# Designing a minibinder against a UPF0033 domain protein

A cysteine in a loop, just ahead of a helical proline and tyrosine, marks the binding site on this UPF0033 domain-containing protein from unclassified Candidatus Altiarchaeales. All complexes described here were modelled, and all binding outcomes were predicted rather than measured.

Target sequence: MVISKEFGFQGQICPYPMVNTMKTIKEYYEKMKSGEIADEEVRLAFLVDHMPAVDSVPEEIEKRGHGFRVMKAKGKSLWRIDIQLLKSKMKGD

Starting binder, 87 residues: SLSDKEAIEILEKIARIYQAFLDSAEKNDFSLKELISTAEKMAALFEIAERAAKSSKSKRAKEILELIKRIFGRYMLVVLRKIQDEN

A model of the two together, with the target as the first chain:
Amino acid sequence: MVISKEFGFQGQICPYPMVNTMKTIKEYYEKMKSGEIADEEVRLAFLVDHMPAVDSVPEEIEKRGHGFRVMKAKGKSLWRIDIQLLKSKMKGD
Amino acid sequence: SLSDKEAIEILEKIARIYQAFLDSAEKNDFSLKELISTAEKMAALFEIAERAAKSSKSKRAKEILELIKRIFGRYMLVVLRKIQDEN
């Protein structure tokens, strides 16, 4: 089973987009590990438009998942962070 | 608009403030709420720094803005790691 979820944090002012992104990733990770979410793969996307510390945030967020991509909309202050969580890689954490 | 000298002075002040916040966060065990409160102040200062750097053609102003970004990023790592450590 694969689910995809998108979270729109546009309009939130730093640090809240990144705080809420990290909290959401942690929530899904723990629910997949516990079995509360039965899906084998969860894909999370976060839309943010206020991210002054972009370089450091991708590094820390990348460590919390198994797949990771950041994209910036052309000509806009709009970022999309995609994170993949794989239950098979959560080995008794 | 700001002169290059005025922009650099603003940027240097903000960089010093940022460095003090980072040093304090790395030396102390602040709560998540306290860390977020300071990050809000840093974000407000960043808008001022961005505006100052944008008003200047100076290479130095752009270099200081990049330093400010790096310090803010390191501070945000403290915040995000604190989130991970909370149950």
């Amino acid at each position: 089973m694969v689910i995809s979820k998108e979270f729109g944090f546009q309009g939130q002012i730093c640090p809240y987009p990144m705080v809420n992104t990290m909290k959401t990733i942690k929530e899904y990770y723990e629910k997949m590990k516990s079995g509360e979410i039965a899906d084998e793969e969860v894909r999370l996307a976060f839309l943010v438009d206020h991210m002054p510390a972009v370089d450091s945030v991708p590094e820390e967020i990348e460590k919390r998942g198994h797949g990771f991509r950041v994209m910036k909309a052309k000509g806009k202050s709009l970022w999309r962070i995609d994170i993949q969580l794989l239950k098979s890689k959560m080995k008794g954490d | 608009s700001l002169s290059d000298k005025e922009a650099i002075e603003i940027l240097e002040k903000i960089a010093r403030i940022y460095q003090a916040f980072l040093d304090s966060a790395e030396k102390n065990d602040f709560s998540l709420k306290e860390l977020i409160s300071t990050a809000e102040k840093m974000a407000a200062l960043f808008e001022i720094a961005e505006r100052a750097a944008k008003s200047s053609k100076s290479k130095r102003a752009k270099e200081i803005l990049e330093l400010i970004k790096r310090i803010f990023g390191r501070y945000m790592l403290v915040v995000l790691r604190k989130i991970q450590d909370e149950n």

The binder's helix 2 lay against target C14, P15 and Y16, while its helix 3 ran from target P52 toward M22 and K26. Each mutant was made from the running best, initially the starting design.

1. I83L/D85E changed the end of helix 3, where I83 touched target V19, M22 and K23 and made a backbone hydrogen bond to K26, which D85 grazed. The pair yielded a looser predicted binder. L83 kept the packing and E85 made no steady contact. Binder positions 83 and 86 lost their bonds to target K26, a plausible cost.

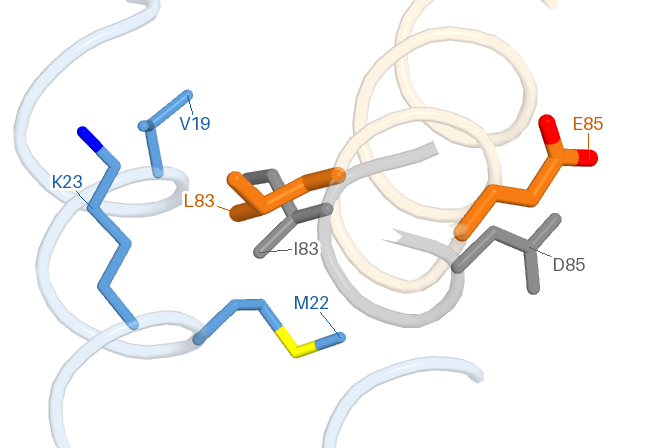
I83L/D85E beside target V19, M22 and K23, with old side chains gray, new ones orange and target residues blue. The close-ups each come from a single predicted structure, whose polar contacts are dashed; the discussion ignores those that don't recur across predictions.

2. K69P/G73D altered helix 3, where K69 brushed target P52 and G73 made a backbone hydrogen bond to target S56. This mutant was expected to come out far behind the running best. No reliable pose emerged. Proline may have disrupted the helix, or aspartate crowded a close approach.

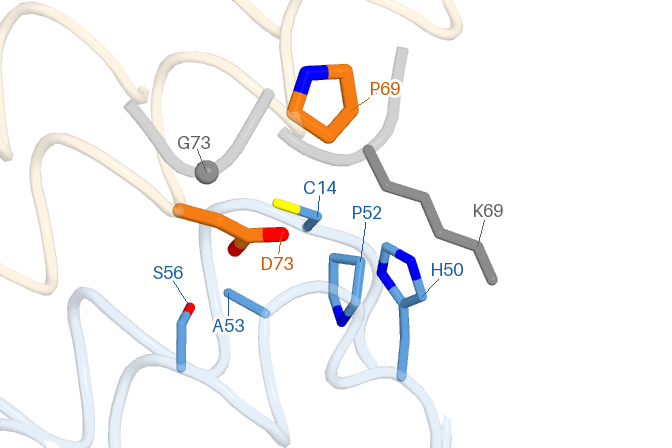
K69P/G73D with target C14, P52, A53 and S56.

3. A39L enlarged a helix 2 alanine resting on target P15. The binder's modelled hold loosened greatly. It could not be placed with confidence, suggesting too little room for leucine against the proline ring.

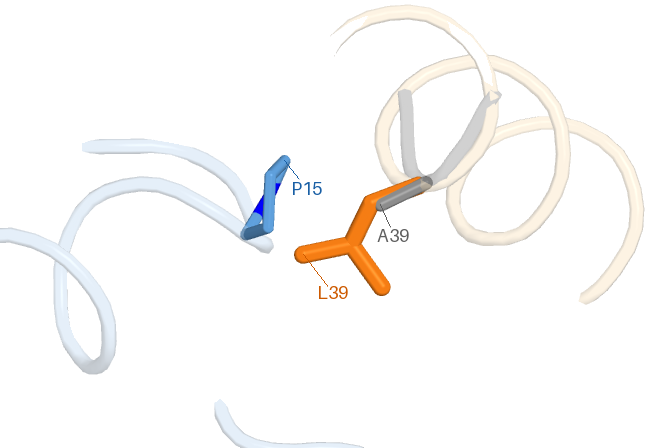
A39L laid onto the earlier pose, beside target P15.

4. I83V/Q84W replaced I83, on target V19, M22 and K23, and Q84, which touched target R64 and made a backbone hydrogen bond to K26. It yielded a tighter predicted binder and became the running best. V83 kept the packing, while W84 retained glutamine's contacts and added target M22, I25 and Y29. Burying the broad indole ring probably outweighed the bonds to target K26 lost from positions 83 and 86, though the replacements came together.

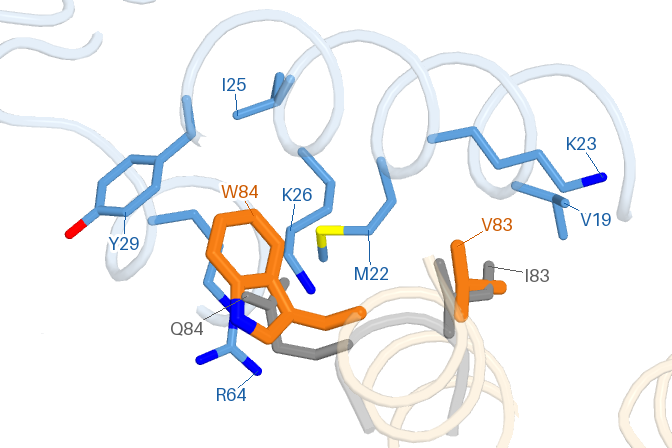
I83V/Q84W among target M22, I25, K26, Y29 and R64.

5. A43H/K69L changed A43, on target C14, and K69, now on target A53. It was predicted to finish about level with the running best and was not kept. H43 still met target C14 and L69 shifted to target P52, apparently an even exchange.

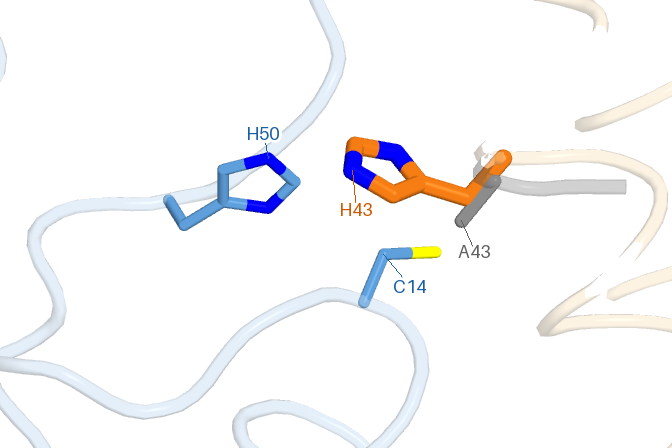
A43H beside target C14 and H50.

6. A39V/W84H replaced the alanine on target P15 and the tryptophan spanning target M22 to Y29. The computed hold weakened sharply. The binder took a different pose, with V39 on target M22 and H84 against target H66, G67 and F68. Crowding at 39, a smaller ring at 84, or both may have dislodged it.

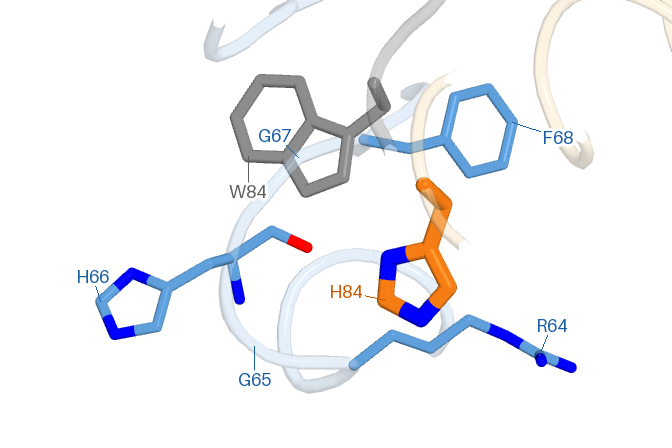
W84H near target H66, G67 and F68, with the old binder laid onto the new pose.

7. M76L exchanged a helix 3 methionine lying against target P15 and V57. The predicted binder was roughly equivalent to the running best, which stayed. L76 touched target C14 and V57, so another sizeable nonpolar side chain seemed able to serve here.

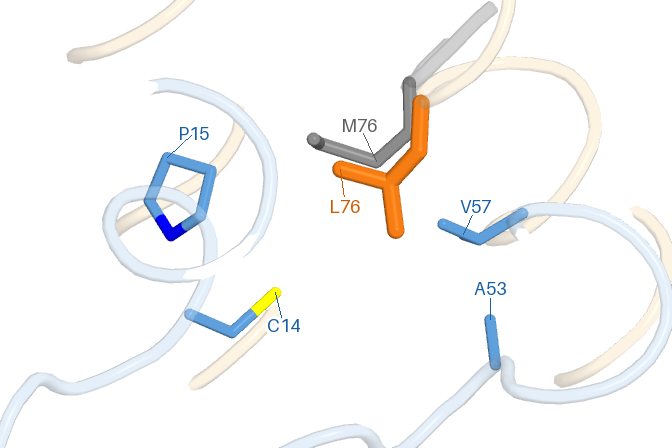
M76L with target C14, P15, A53 and V57.

8. L80W/W84Y changed L80, nestled among target M18, V19, M22, V57 and E60, and W84, which reached target I25 and Y29. It was expected to fall far behind the running best. W80 met target M22, I25, E60 and I61, but Y84 only grazed K26 and R64, and binder M76 lost its packing. The bulk at 80 may have propped the helix away.

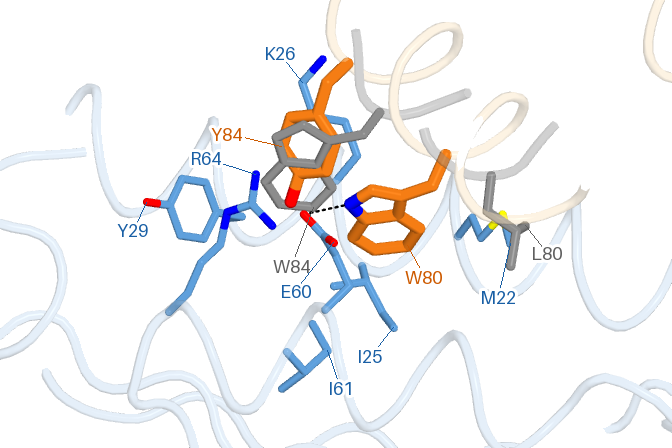
L80W/W84Y among target M22, I25, K26, E60, I61 and R64.

9. L77F/W84E replaced L77, on target S56 and E60, and the tryptophan covering target M22, I25 and Y29. The predicted hold became much looser, and no trustworthy pose was found. A charged glutamate probably suited that nonpolar patch poorly, although phenylalanine may have contributed.

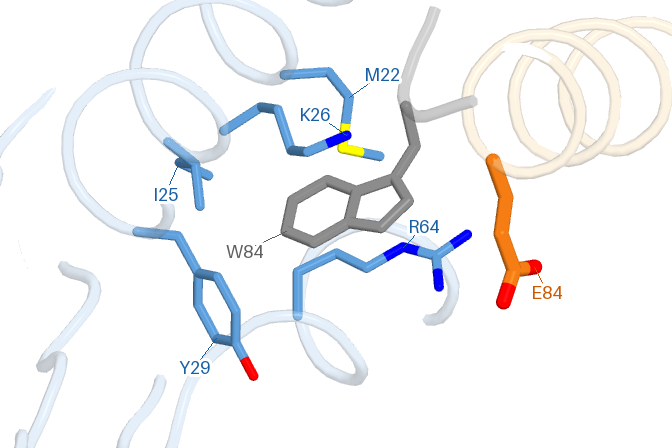
W84E laid onto the earlier pose, near target M22, I25 and Y29.

10. L77Y/L80N changed the leucine on target S56 and E60 and the leucine reaching target M18, V19 and M22. It yielded a weaker predicted binder. Y77 kept only target S56, N80 kept only target M22, and binder R81 stopped packing against target E60. Polar asparagine was probably a poor match for the methionine-lined hollow.

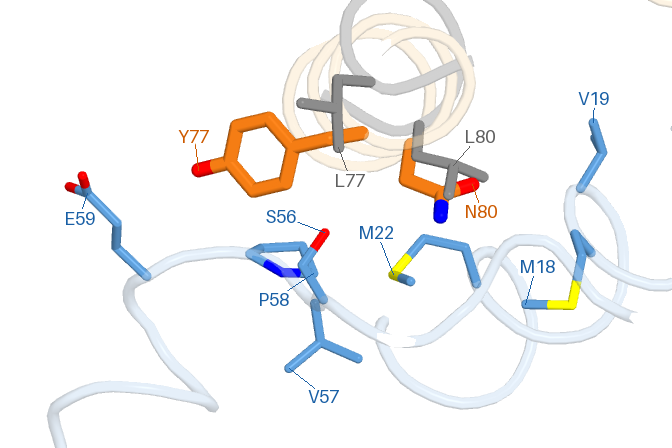
L77Y/L80N with target M18, V19, M22 and S56.

11. A43L enlarged the helix 2 alanine facing target C14. It was expected to trail the running best. L43 kept that contact and added target P52, so the contacts did not explain the loss. Histidine had been tolerated in mutant 5, arguing against size alone.

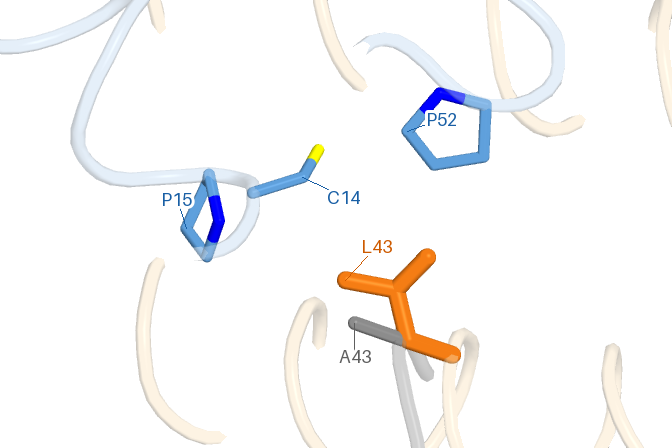
A43L beside target C14, P15 and P52.

12. E40D shortened a helix 2 glutamate that lay against target Y16 and hydrogen-bonded to it. The modelled hold loosened. D40 preserved both interactions, leaving no evident cause.

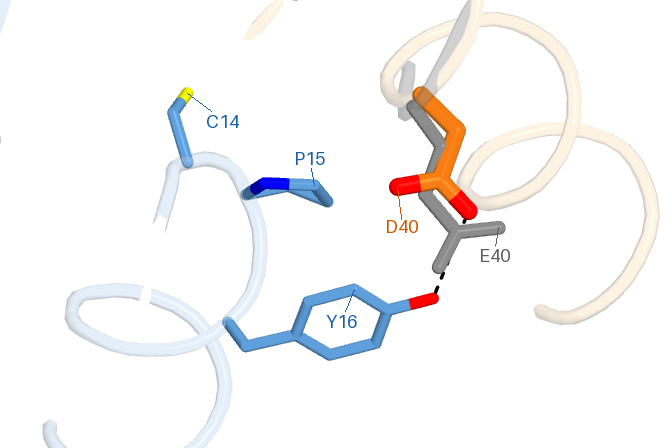
E40D beside target C14, P15 and Y16.

13. F30H/E40T changed a loop phenylalanine without steady target contact and the glutamate bonded to target Y16. It gave an approximately equivalent predicted binder and was set aside. H30 remained off the interface, and T40 only skimmed target C14 and P15. The hydrogen bond therefore seemed dispensable.

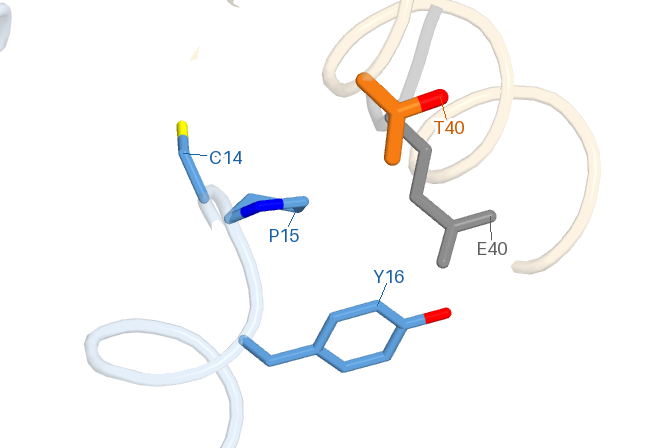
E40T beside target C14, P15 and Y16.

14. A39G/V83I trimmed the alanine on target P15 and restored isoleucine where valine touched target V19, M22 and K23. It was predicted to come out about level, leaving the running best in place. G39 scarcely reached target P15, while I83 regained the backbone bond to target K26. Unless these effects cancelled, W84 was the likelier source of mutant 4's gain.

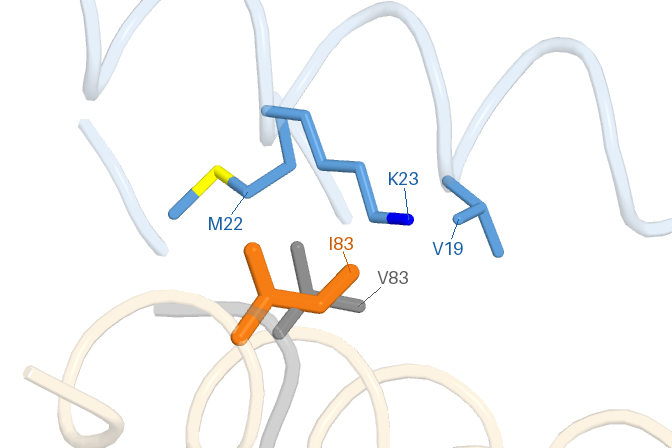
V83I against target V19, M22 and K23.

15. L77H replaced the helix 3 leucine on target S56 and E60. The predicted hold tightened, and this mutant, retaining V83 and W84, became the running best. H77 lay on target E60, binder L80 gained target P58, and binder K69 formed a salt bridge with target D55, though binder E66 also neared that negative charge. A polar ring may have suited this acidic edge better than leucine.

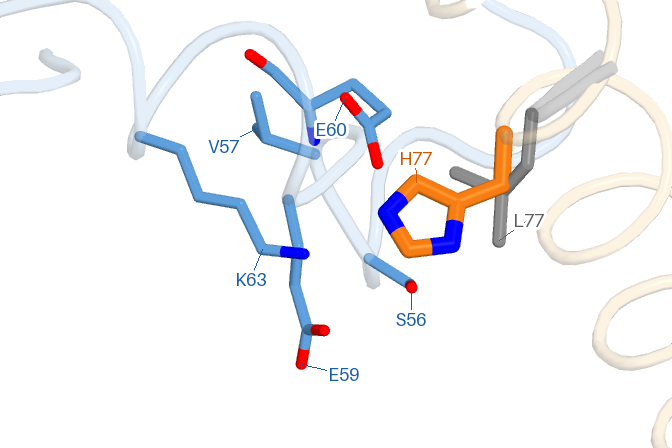
L77H among target S56, E59, E60 and K63.

16. W84M removed the ring lying across target M22, I25, K26, Y29 and R64. It yielded a far looser predicted binder. M84 missed target I25 and Y29, and the bridge to target D55 disappeared. This lone replacement suggested that a flexible nonpolar chain could not substitute for the indole's broad face.

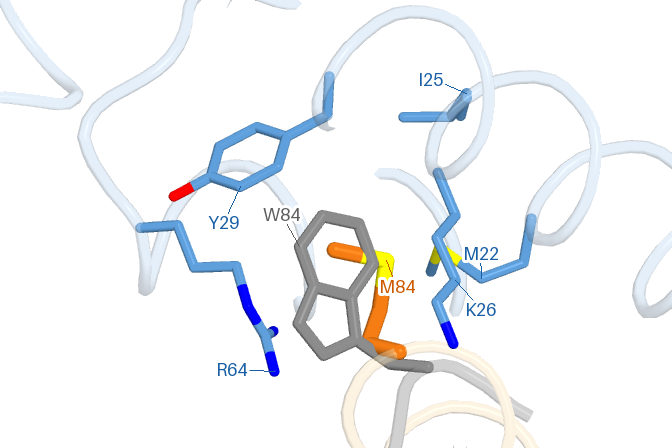
W84M among target M22, I25, K26, Y29 and R64.

17. G73V/V83W enlarged G73, by now without steady contact, and V83, on target M22 and K23. It was expected to land far behind the running best. V73 met target A53 and S56 and W83 added target K26, but the binder lost its contacts with target D55 and P58. Either larger side chain may have shifted helix 3.

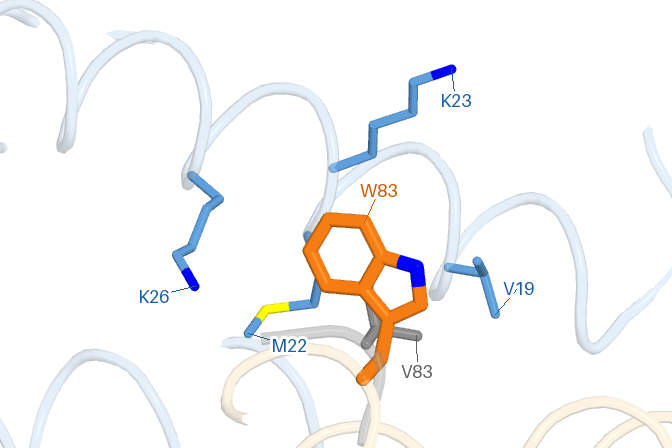
V83W beside target V19, M22, K23 and K26.

18. M76G removed the side chain resting on target P15. The computed hold slackened. G76 only brushed target M18 and S56, and the bridge to target D55 was lost. Since leucine had been tolerated, glycine probably left a gap or made the helix less stable.

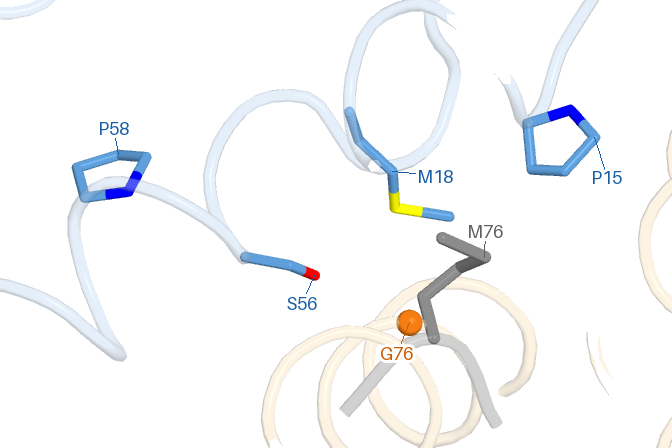
M76G with target P15, M18, S56 and P58.

19. L80V/V83L changed L80, among target M18, M22, P58, E60 and I61, and V83, on target M22 and K23. It yielded a looser predicted binder. L83 kept valine's contacts, but V80 reached only target M22 and E60, and the bridge to target D55 broke. Valine may have been too short at 80, although L83 had also appeared in the unsuccessful mutant 1.

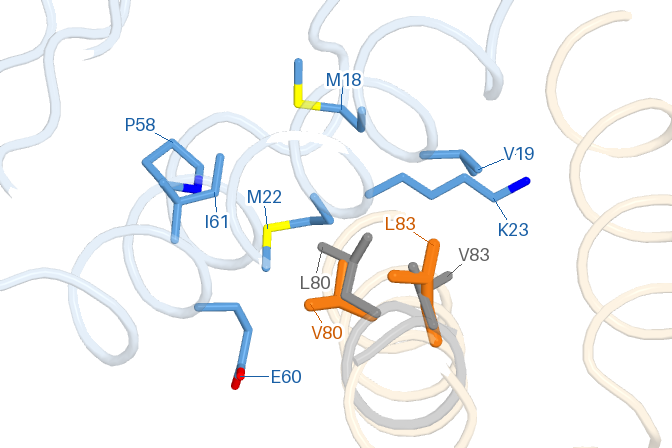
L80V/V83L among target M18, M22, K23, P58, E60 and I61.

The best design overall was mutant 15, carrying L77H/I83V/Q84W. It was predicted to bind far better than the start, with a confidently modelled interface.

Final sequence: SLSDKEAIEILEKIARIYQAFLDSAEKNDFSLKELISTAEKMAALFEIAERAAKSSKSKRAKEILELIKRIFGRYMHVVLRKVWDEN

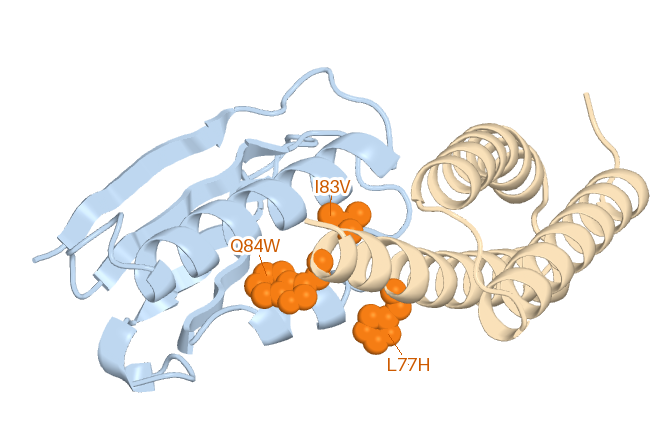
The final complex, with the target pale blue, the binder pale orange and side chains that differ from the start as orange spheres.

Against this target, the predictions favor an interface carried by the binder's helix 3: tryptophan at 84 to reach target I25 and Y29, leucine at 80 against target M18 and M22, histidine at 77 beside target E60, and methionine or leucine at 76. Valine or isoleucine suits 83, and binder K69 and R81 supply modelled salt bridges to target D55 and E60. On helix 2, they favor a very small residue at 39, facing target P15.

They disfavor leucine at binder position 39 or 43, aspartate at 40, glycine at 76 and methionine at 84. Paired replacements also warn, less decisively, against proline at 69, enlarging G73, leucine or tryptophan at 83, and giving up L80 or W84.